# Shaping an antibody against Aeromonas preprotein translocase G

A glutamate sits on one helix of preprotein translocase G from Aeromonas, a negative charge among glutamines and hydrophobic side chains. An antibody Fv was modelled against this surface and then mutated. The structures and all effects on binding were computed predictions, presumably reasonable guesses but never measured.

Target: MTITEQCIALAHHFRLGLHVESALLLPSVVEQALQALPPEQHRDAVTIVSALLACQERHDWLGLADWLAVEFATLLATLNNCSE

Starting Fv: VH: EVQLLESGGGLVQPGGSLRLSCAASGFTFSSYAMSWVRQAPGKGLEWVSSISDDGSYTYYADSVKGRFTISRDNSKNTLYLQMNSLRAEDTAVYYCARDSSNDYGYNYAMDVWGQGTTVTVSS VL: QAVLTQPASLSASPGASASLTCTLRSGYIVIVLTIYWYQQKPGSPPQYLLRYGLLTPKQQGSGVPSRFSGSKDASANAGILLISGLQSEDEADYYCMIIDGSTAVFGGGTKLTVL

A model of the two together, with the target as the first chain:
């Protein structure tokens, strides 16, 4: 499973209410995503990660899922413009 | 105990081919991504190639792209590296390494290494 | 692409601390990246020591003593491996590594001598 697919799958699990299991995976999924991104996208990635963590702190699990599935997955999808 | 054992190294002329094997034991091989890393005599570590746990994704260093092919056979717990069009600069000890796990928690990169197999490319 | 610069050698006394640096090329930001560290003794394969990331705490490899620790120096754009209470068996080559996109990149390695 690609890191983009992992982000989408993790967002699905948050939306299903599996918050404890999903929160245990969140650091590793974010770490892999950051490693996949080219350095010019790191500033945008920090913004998204900060938003994810803010959602987690206030227990906004649906907001967290939206940041993962929409914002982070969209940023990662730019890697598909040219094959690596 | 977790063990990786490389084989298939040897002496080969430039332009030749070799196939390296890495036999895995002591863990669920099909759950782990795997990597090849090489080390030229007296030099540092150089990543060569990686393969996903089910084999659906493969990655290569630019120095070997188009010449080397990584593969795996999960039914035999074996990782392979097909090396074609070998050059003198490919001379190295080749290590097999276990990469990331699908377990919950932390991602490991190359957390278990084999003993290495030596490839010498010389006329 | 990524380049990881390590000093070629470092010496320190038994019982002291050694601070091994891994400096990233301009354009790469050490704070957002995970730095992996490996030890290699003569005649042996490398051994995973630890990793140091953004969101995850330091992760020790199996059997790695707690006197090995990781950190980052943002002003120097460098990952740091700290070895405290140096012992003779810590004499080895040390490599840092990062994941850069779909590739792995190693530093050139530091030979640590314990005198």
């Amino acid at each position: 499973m690609t890191i983009t697919e992992q982000c989408i799958a993790l967002a699905h699990h948050f939306r299903l209410g599996l918050h404890v299991e999903s929160a245990l995976l969140l650091p590793s999924v974010v770490e892999q995503a950051l490693q996949a991104l080219p350095p010019e996208q790191h500033r945008d990635a920090v913004t998204i990660v900060s938003a994810l963590l803010a959602c987690q702190e206030r227990h906004d699990w649906l907001g967290l899922a939206d940041w993962l599935a929409v914002e982070f997955a969209t940023l990662l999808a730019t890697l598909n413009n040219c094959s690596e | 105990e977790v063990q990786l054992l490389e084989s298939g190294g040897g002496l080969v002329q430039p332009g030749g081919s070799l196939r390296l094997s890495c036999a895995a034991s002591g863990f669920t091989f099909s759950s782990y991504a795997m990597s090849w890393v090489r080390q030229a005599p007296g030099k540092g570590l150089e990543w060569v190639s990686s393969i996903s746990d089910d084999g659906s994704y493969t990655y290569y260093a630019d120095s070997v792209k188009g010449r080397f092919t990584i593969s795996r056979d999960n039914s035999k717990n074996t990782l392979y590296l097909q090396m074609n069009s070998l050059r003198a600069e490919d001379t190295a000890v080749y290590y097999c390494a276990r990469d990331s796990s699908n377990d919950y928690g932390y991602n490991y990169a190359m957390d278990v290494w084999g003993q290495g197999t030596t490839v010498t490319v010389s006329s | 692409q990524a380049v990881l610069t390590q000093p070629a050698s470092l010496s320190a006394s038994p019982g002291a601390s050694a601070s091994l640096t891994c400096t990233l090329r301009s354009g790469y930001i050490v704070i957002v990246l995970t730095i992996y560290w490996y030890q290699q003794k003569p005649g042996s394969p490398p051994q995973y020591l630890l990793r140091y990331g953004l969101l995850t705490p330091k992760q020790q490899g199996s059997g790695v003593p707690s006197r090995f620790s990781g950190s980052k120096d943002a002003s120097a754009n460098a990952g740091i491996l700290l070895i405290s209470g140096l012992q003779s068996e810590d004499e080895a080559d040390y490599y840092c590594m990062i994941i850069d996109g779909s590739t792995a990149v190693f530093g050139g390695g530091t030979k640590l001598t314990v005198l």

The prefixes H: and L: mark the heavy and light chains, and target residues have none. Numbering is sequential along each chain, without an antibody scheme.

At the start, E31 took a hydrogen bond from L:T34 and formed a salt bridge with L:R51, while Q35 met L:Y36, L:I99 and the backbone of L:G101. CDR-L1 lay against P39 and H42. Each variant was compared with the template, meaning the best design so far, and replaced it only by ranking higher.

## 1. H:Y104->L + L:I99->N

Together, these mutations were predicted to destabilize the complex. The tyrosine had rested on L25 and the isoleucine on Q35, but the variant could not be placed reliably on the target. Lost packing was a plausible cause, though neither mutation was tested alone.

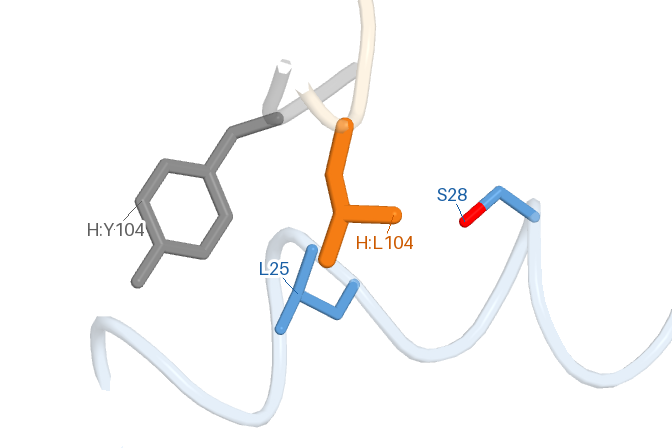
H:Y104->L near L25 and S28, laid onto the template's pose, with the old side chain gray, the new one orange and target residues blue. Throughout, dashed lines are the polar contacts of just the one model drawn; the text follows the consensus of the predictions, so the two can differ.

## 2. L:G101->N

Asparagine at this CDR-L3 position was expected to enhance affinity, and it entered the template. The backbone hydrogen bond to Q35 persisted, and the new contacts arose in CDR-L1: L:Y28 reached H42, the L:I29 backbone hydrogen-bonded to H42, and L:V32 met V46. The benefit may therefore have come indirectly, through how the loops sat on the target.

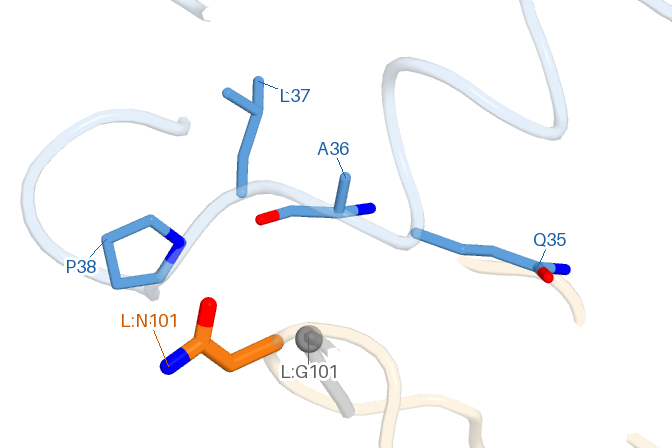
L:G101->N beside Q35, A36, L37 and P38.

## 3. L:T34->R + L:Y36->F

The predicted effect of this pair was strongly negative. The threonine had hydrogen-bonded to E31 and the tyrosine to Q35, and no dependable binding geometry emerged without them. Phenylalanine lacks the tyrosine's hydroxyl, and arginine may have been too bulky despite a charge that complements E31. Their shares of the loss could not be separated.

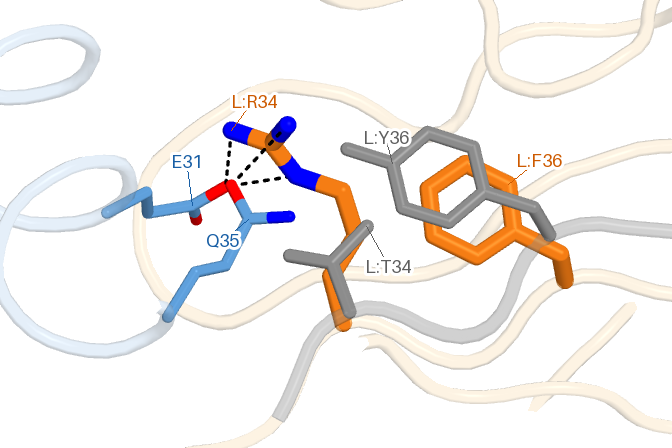
L:T34->R + L:Y36->F with E31 and Q35.

## 4. L:T56->S + L:N101->G

This variant was inferior by the score. In CDR-L2, serine preserved the hydrogen bond to E31 but gave up threonine's packing against P27 and E31. Glycine retained its backbone bond to Q35, while neighbouring L:S102 lost its own, and H:Y104 gained contact with L25. Undoing variant 2 could have explained the decline, so the serine's cost remained uncertain.

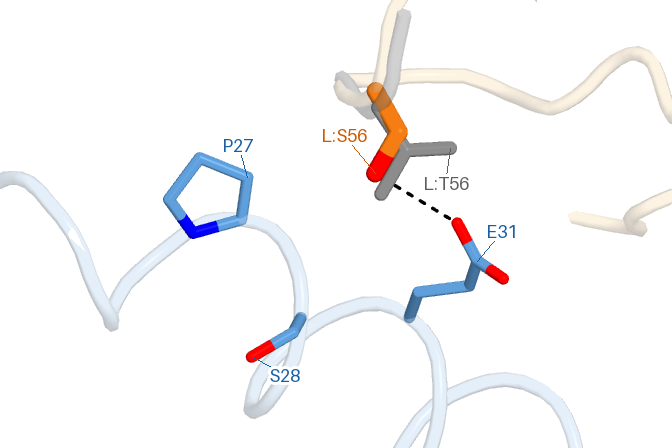
L:T56->S near P27, S28 and E31.

## 5. H:Y57->L

Leucine here left predicted affinity about the same and was not kept. The CDR-H2 tyrosine had only grazed T2, and leucine found no lasting contact, although L:N101 added a backbone bond to L37. This peripheral position appeared to contribute little.

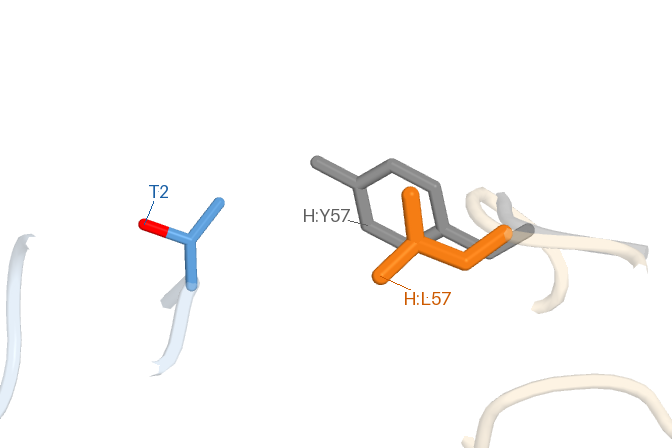
H:Y57->L beside T2.

## 6. L:V32->I + L:S102->N

These two mutations were predicted to stabilize the complex, and both were carried forward. Isoleucine touched L34, H42 and V46 as valine had, perhaps filling the space more snugly with its extra carbon. Asparagine maintained the backbone bond to Q35 and added packing against A36. This variant alone could not show which mattered.

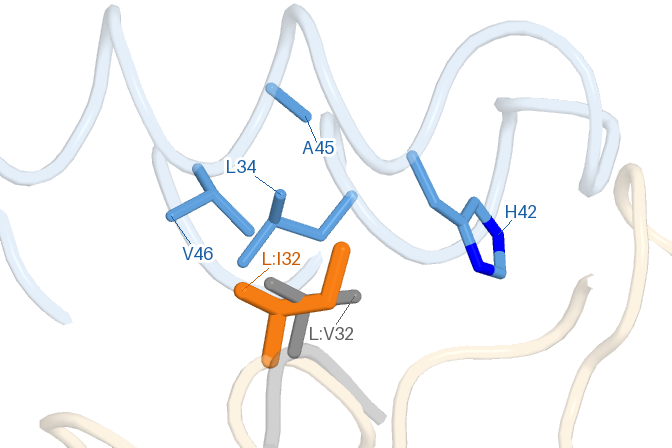
L:V32->I among L34, H42, A45 and V46.

## 7. L:I29->L

Swapping this isoleucine for its isomer was expected to reduce affinity sharply. L:I29 had lain against H42, R43 and V46, with a backbone hydrogen bond to H42; leucine retained only the H42 packing. L:I32 also lost V46, and L:N102 lost both Q35 and A36. Moving a single branch point apparently unsettled two loops.

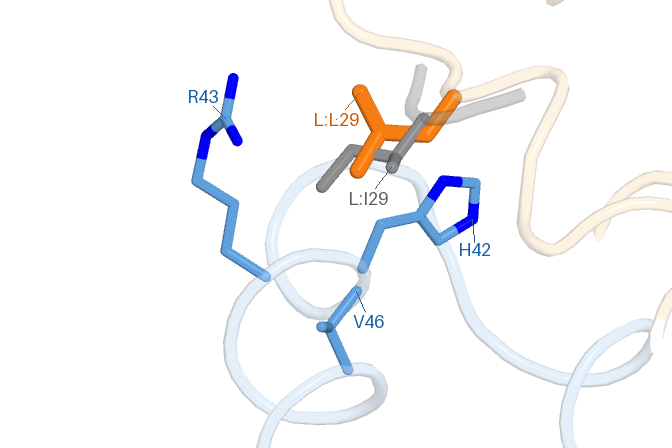
L:I29->L against H42, R43 and V46.

## 8. L:N102->S

The predicted effect of restoring serine was neutral, so asparagine stayed. The backbone bond to Q35 survived, the A36 contact disappeared, and L:N101 picked up P38. Since the asparagine seemed dispensable, L:V32->I probably supplied most of the gain in variant 6.

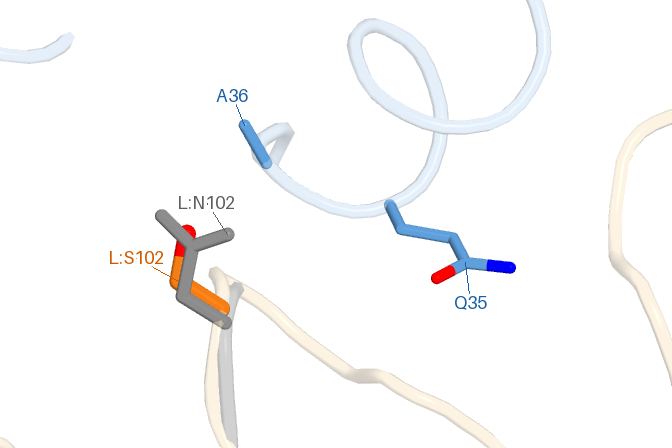
L:N102->S next to Q35 and A36.

## 9. L:R51->K

Lysine at this framework position was about level with the template by the score and was not adopted. It formed the same salt bridge with E31, while H:Y57 settled against T2. Either positive side chain seemed able to serve the glutamate.

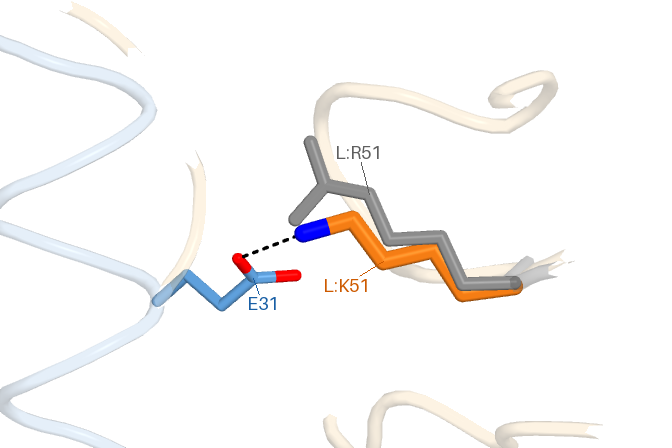
L:R51->K opposite E31.

## 10. L:I32->L + L:N101->K

This combination was expected to reduce affinity. Leucine still touched L34, H42 and V46, and lysine held the backbone bond to Q35 while adding contact with P38. The contacts did not explain the decline, and neither mutation could be singled out.

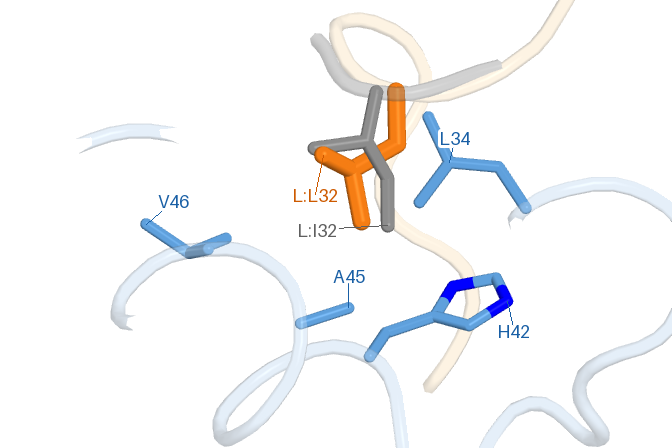
L:I32->L among L34, H42, A45 and V46.

## 11. L:Y36->N

Asparagine in place of this tyrosine was predicted to destabilize the complex greatly. The hydrogen bond to Q35 vanished, as did backbone bonds from H:G105 to S28 and from L:I29 to H42. Asparagine can form hydrogen bonds, but it was probably too short to reach the target from here.

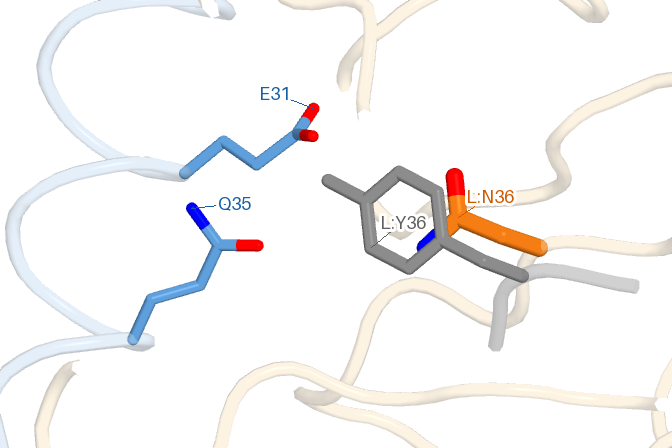
L:Y36->N near E31 and Q35.

## 12. H:Y57->N + L:Y36->N

With both tyrosines changed, the variant was far inferior by the score. Neither asparagine held a steady contact, so the Q35 bond and the faint touch on T2 were gone, and L:I29 slipped off V46. Given variant 11, the light-chain mutation was probably enough to account for the loss.

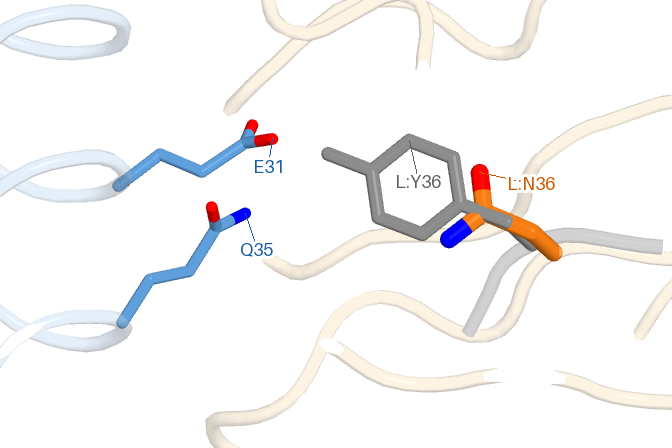
L:Y36->N in the double variant, with E31 and Q35.

## 13. L:Y28->N

This CDR-L1 mutation had a large negative predicted effect. Tyrosine had spanned P39 and H42, whereas asparagine reached only P39, and the L:I29 backbone bond to H42 broke. New contacts from L:D100 to P39 and L:N101 to P38 did not compensate. The broad ring likely helped hold the loop against the histidine.

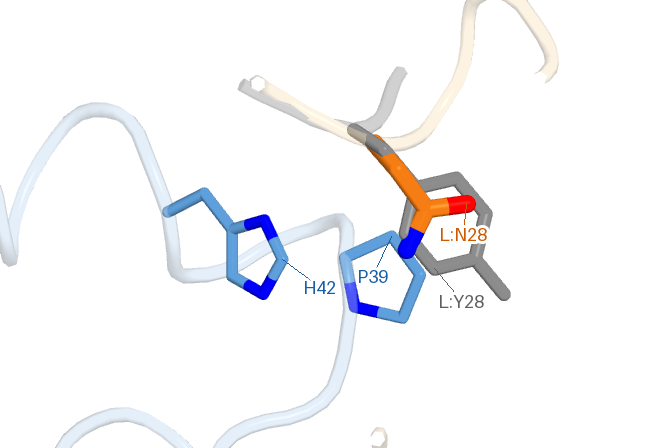
L:Y28->N beside P39 and H42.

## 14. L:L55->E

Glutamate here was expected to reduce affinity severely. The CDR-L2 leucine had covered P27, V30 and L53, of which glutamate kept only P27. L:T34 also lost E31 and L:T56 lost P27, while new contacts formed with Q6, V30 and Q32. A charge on this hydrophobic patch was probably costly, especially near the like-charged E31.

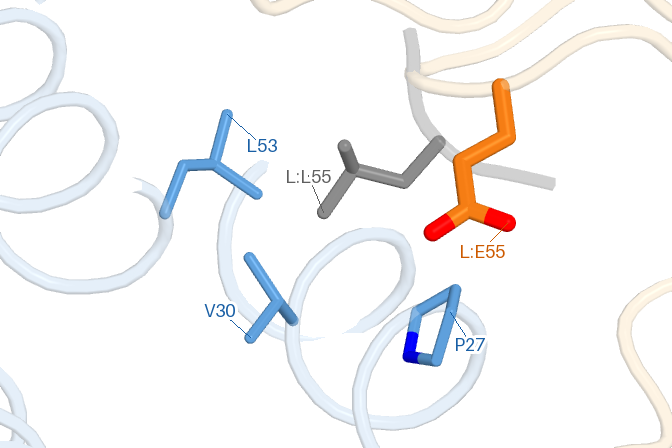
L:L55->E against P27, V30 and L53.

## 15. L:I31->W

Tryptophan at this CDR-L1 position was superior by the score and joined the template. Isoleucine had made no consistent contact, but the much larger indole ring reached V46, V49 and L53. It likely helped by burying more of that helix's hydrophobic face.

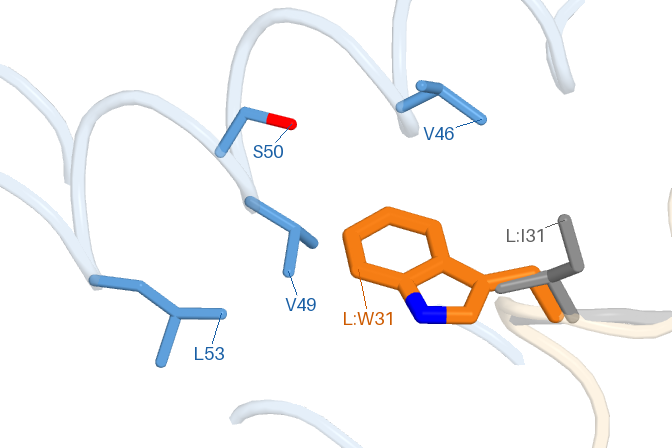
L:I31->W with V46, V49, S50 and L53.

## 16. L:R51->K

On the updated template, lysine again left predicted affinity essentially unchanged, and arginine was retained. The salt bridge to E31 persisted, supporting the idea that charge mattered more here than the exact group carrying it.

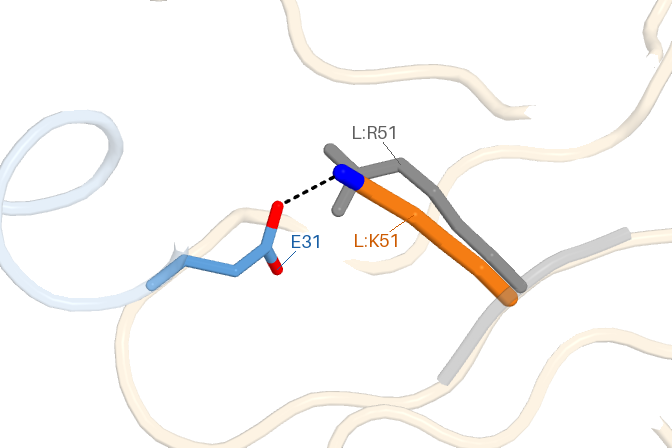
L:R51->K facing E31.

## 17. L:Y36->R

Arginine was predicted neither to stabilize nor to destabilize the complex appreciably, so tyrosine remained. It preserved the hydrogen bond to Q35 and added a salt bridge with E31. Set beside asparagine, this suggested a need for length and a hydrogen-bonding tip more than for a ring. The extra bridge may have added little because L:R51 already paired with E31.

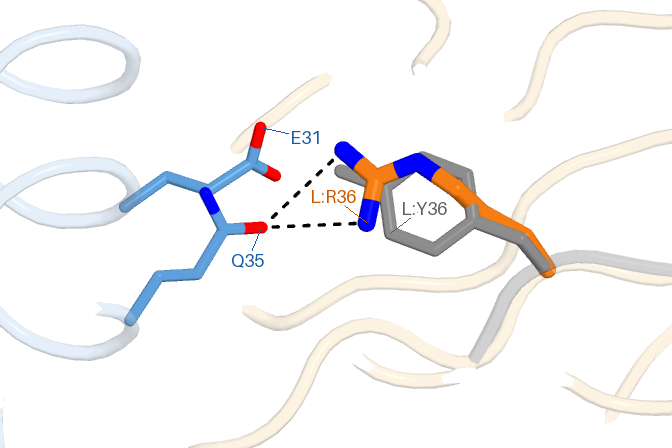
L:Y36->R near E31 and Q35.

## 18. L:W31->V

The predicted effect of valine was negative, and the template kept tryptophan. Contacts with V46, V49 and L53 all disappeared. Like the original isoleucine, valine was hydrophobic but apparently too short to cross the gap.

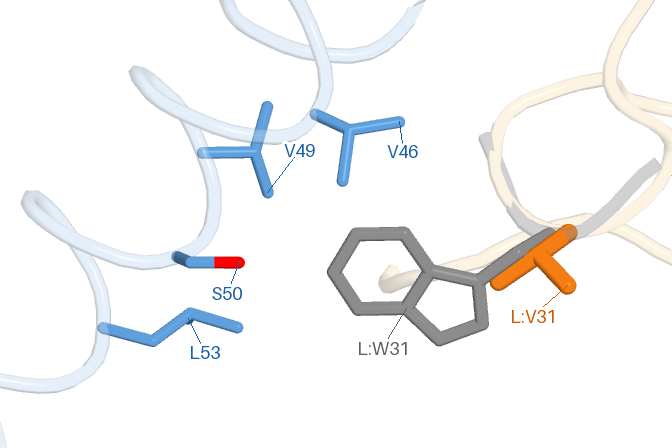
L:W31->V with V46, V49, S50 and L53.

## The final design

Variant 15 was the best overall and was far superior to the start by the score. It carried L:I31->W + L:V32->I + L:G101->N + L:S102->N, and its interface was predicted with confidence.

Final Fv: VH: EVQLLESGGGLVQPGGSLRLSCAASGFTFSSYAMSWVRQAPGKGLEWVSSISDDGSYTYYADSVKGRFTISRDNSKNTLYLQMNSLRAEDTAVYYCARDSSNDYGYNYAMDVWGQGTTVTVSS VL: QAVLTQPASLSASPGASASLTCTLRSGYIVWILTIYWYQQKPGSPPQYLLRYGLLTPKQQGSGVPSRFSGSKDASANAGILLISGLQSEDEADYYCMIIDNNTAVFGGGTKLTVL

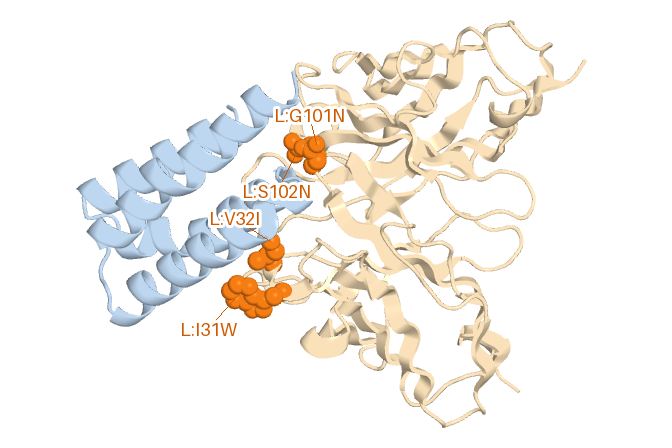
The whole final complex, with the target pale blue, the binder pale orange and side chains that differ from the start as orange spheres.

## What this target wants from a binder

The predictions favored closely fitted hydrophobic side chains along the stretch from P39 to L53. That meant tyrosine at L:28 over P39 and H42, isoleucine at L:29 and probably L:32 around H42 and V46, and tryptophan at L:31 reaching V49 and L53. Leucine at L:55 extended this cover to P27 and V30.

Around E31 and Q35, they favored polar partners: arginine or lysine at L:51, and a long hydrogen-bonding residue, tyrosine or arginine, at L:36. Threonines at L:34 and L:56 also bonded to E31, though neither was changed alone. CDR-L3 held Q35 largely through its backbone, with asparagine preferred over glycine at L:101 and either serine or asparagine accepted at L:102. In the heavy chain, H:Y104 and H:N107 covered Q6, L25, S28 and Q32, while H:57 seemed to matter little.

The predictions argued against short side chains at L:28, L:31 and L:36, against a negative charge at L:55, and against treating leucine as a stand-in for isoleucine at L:29.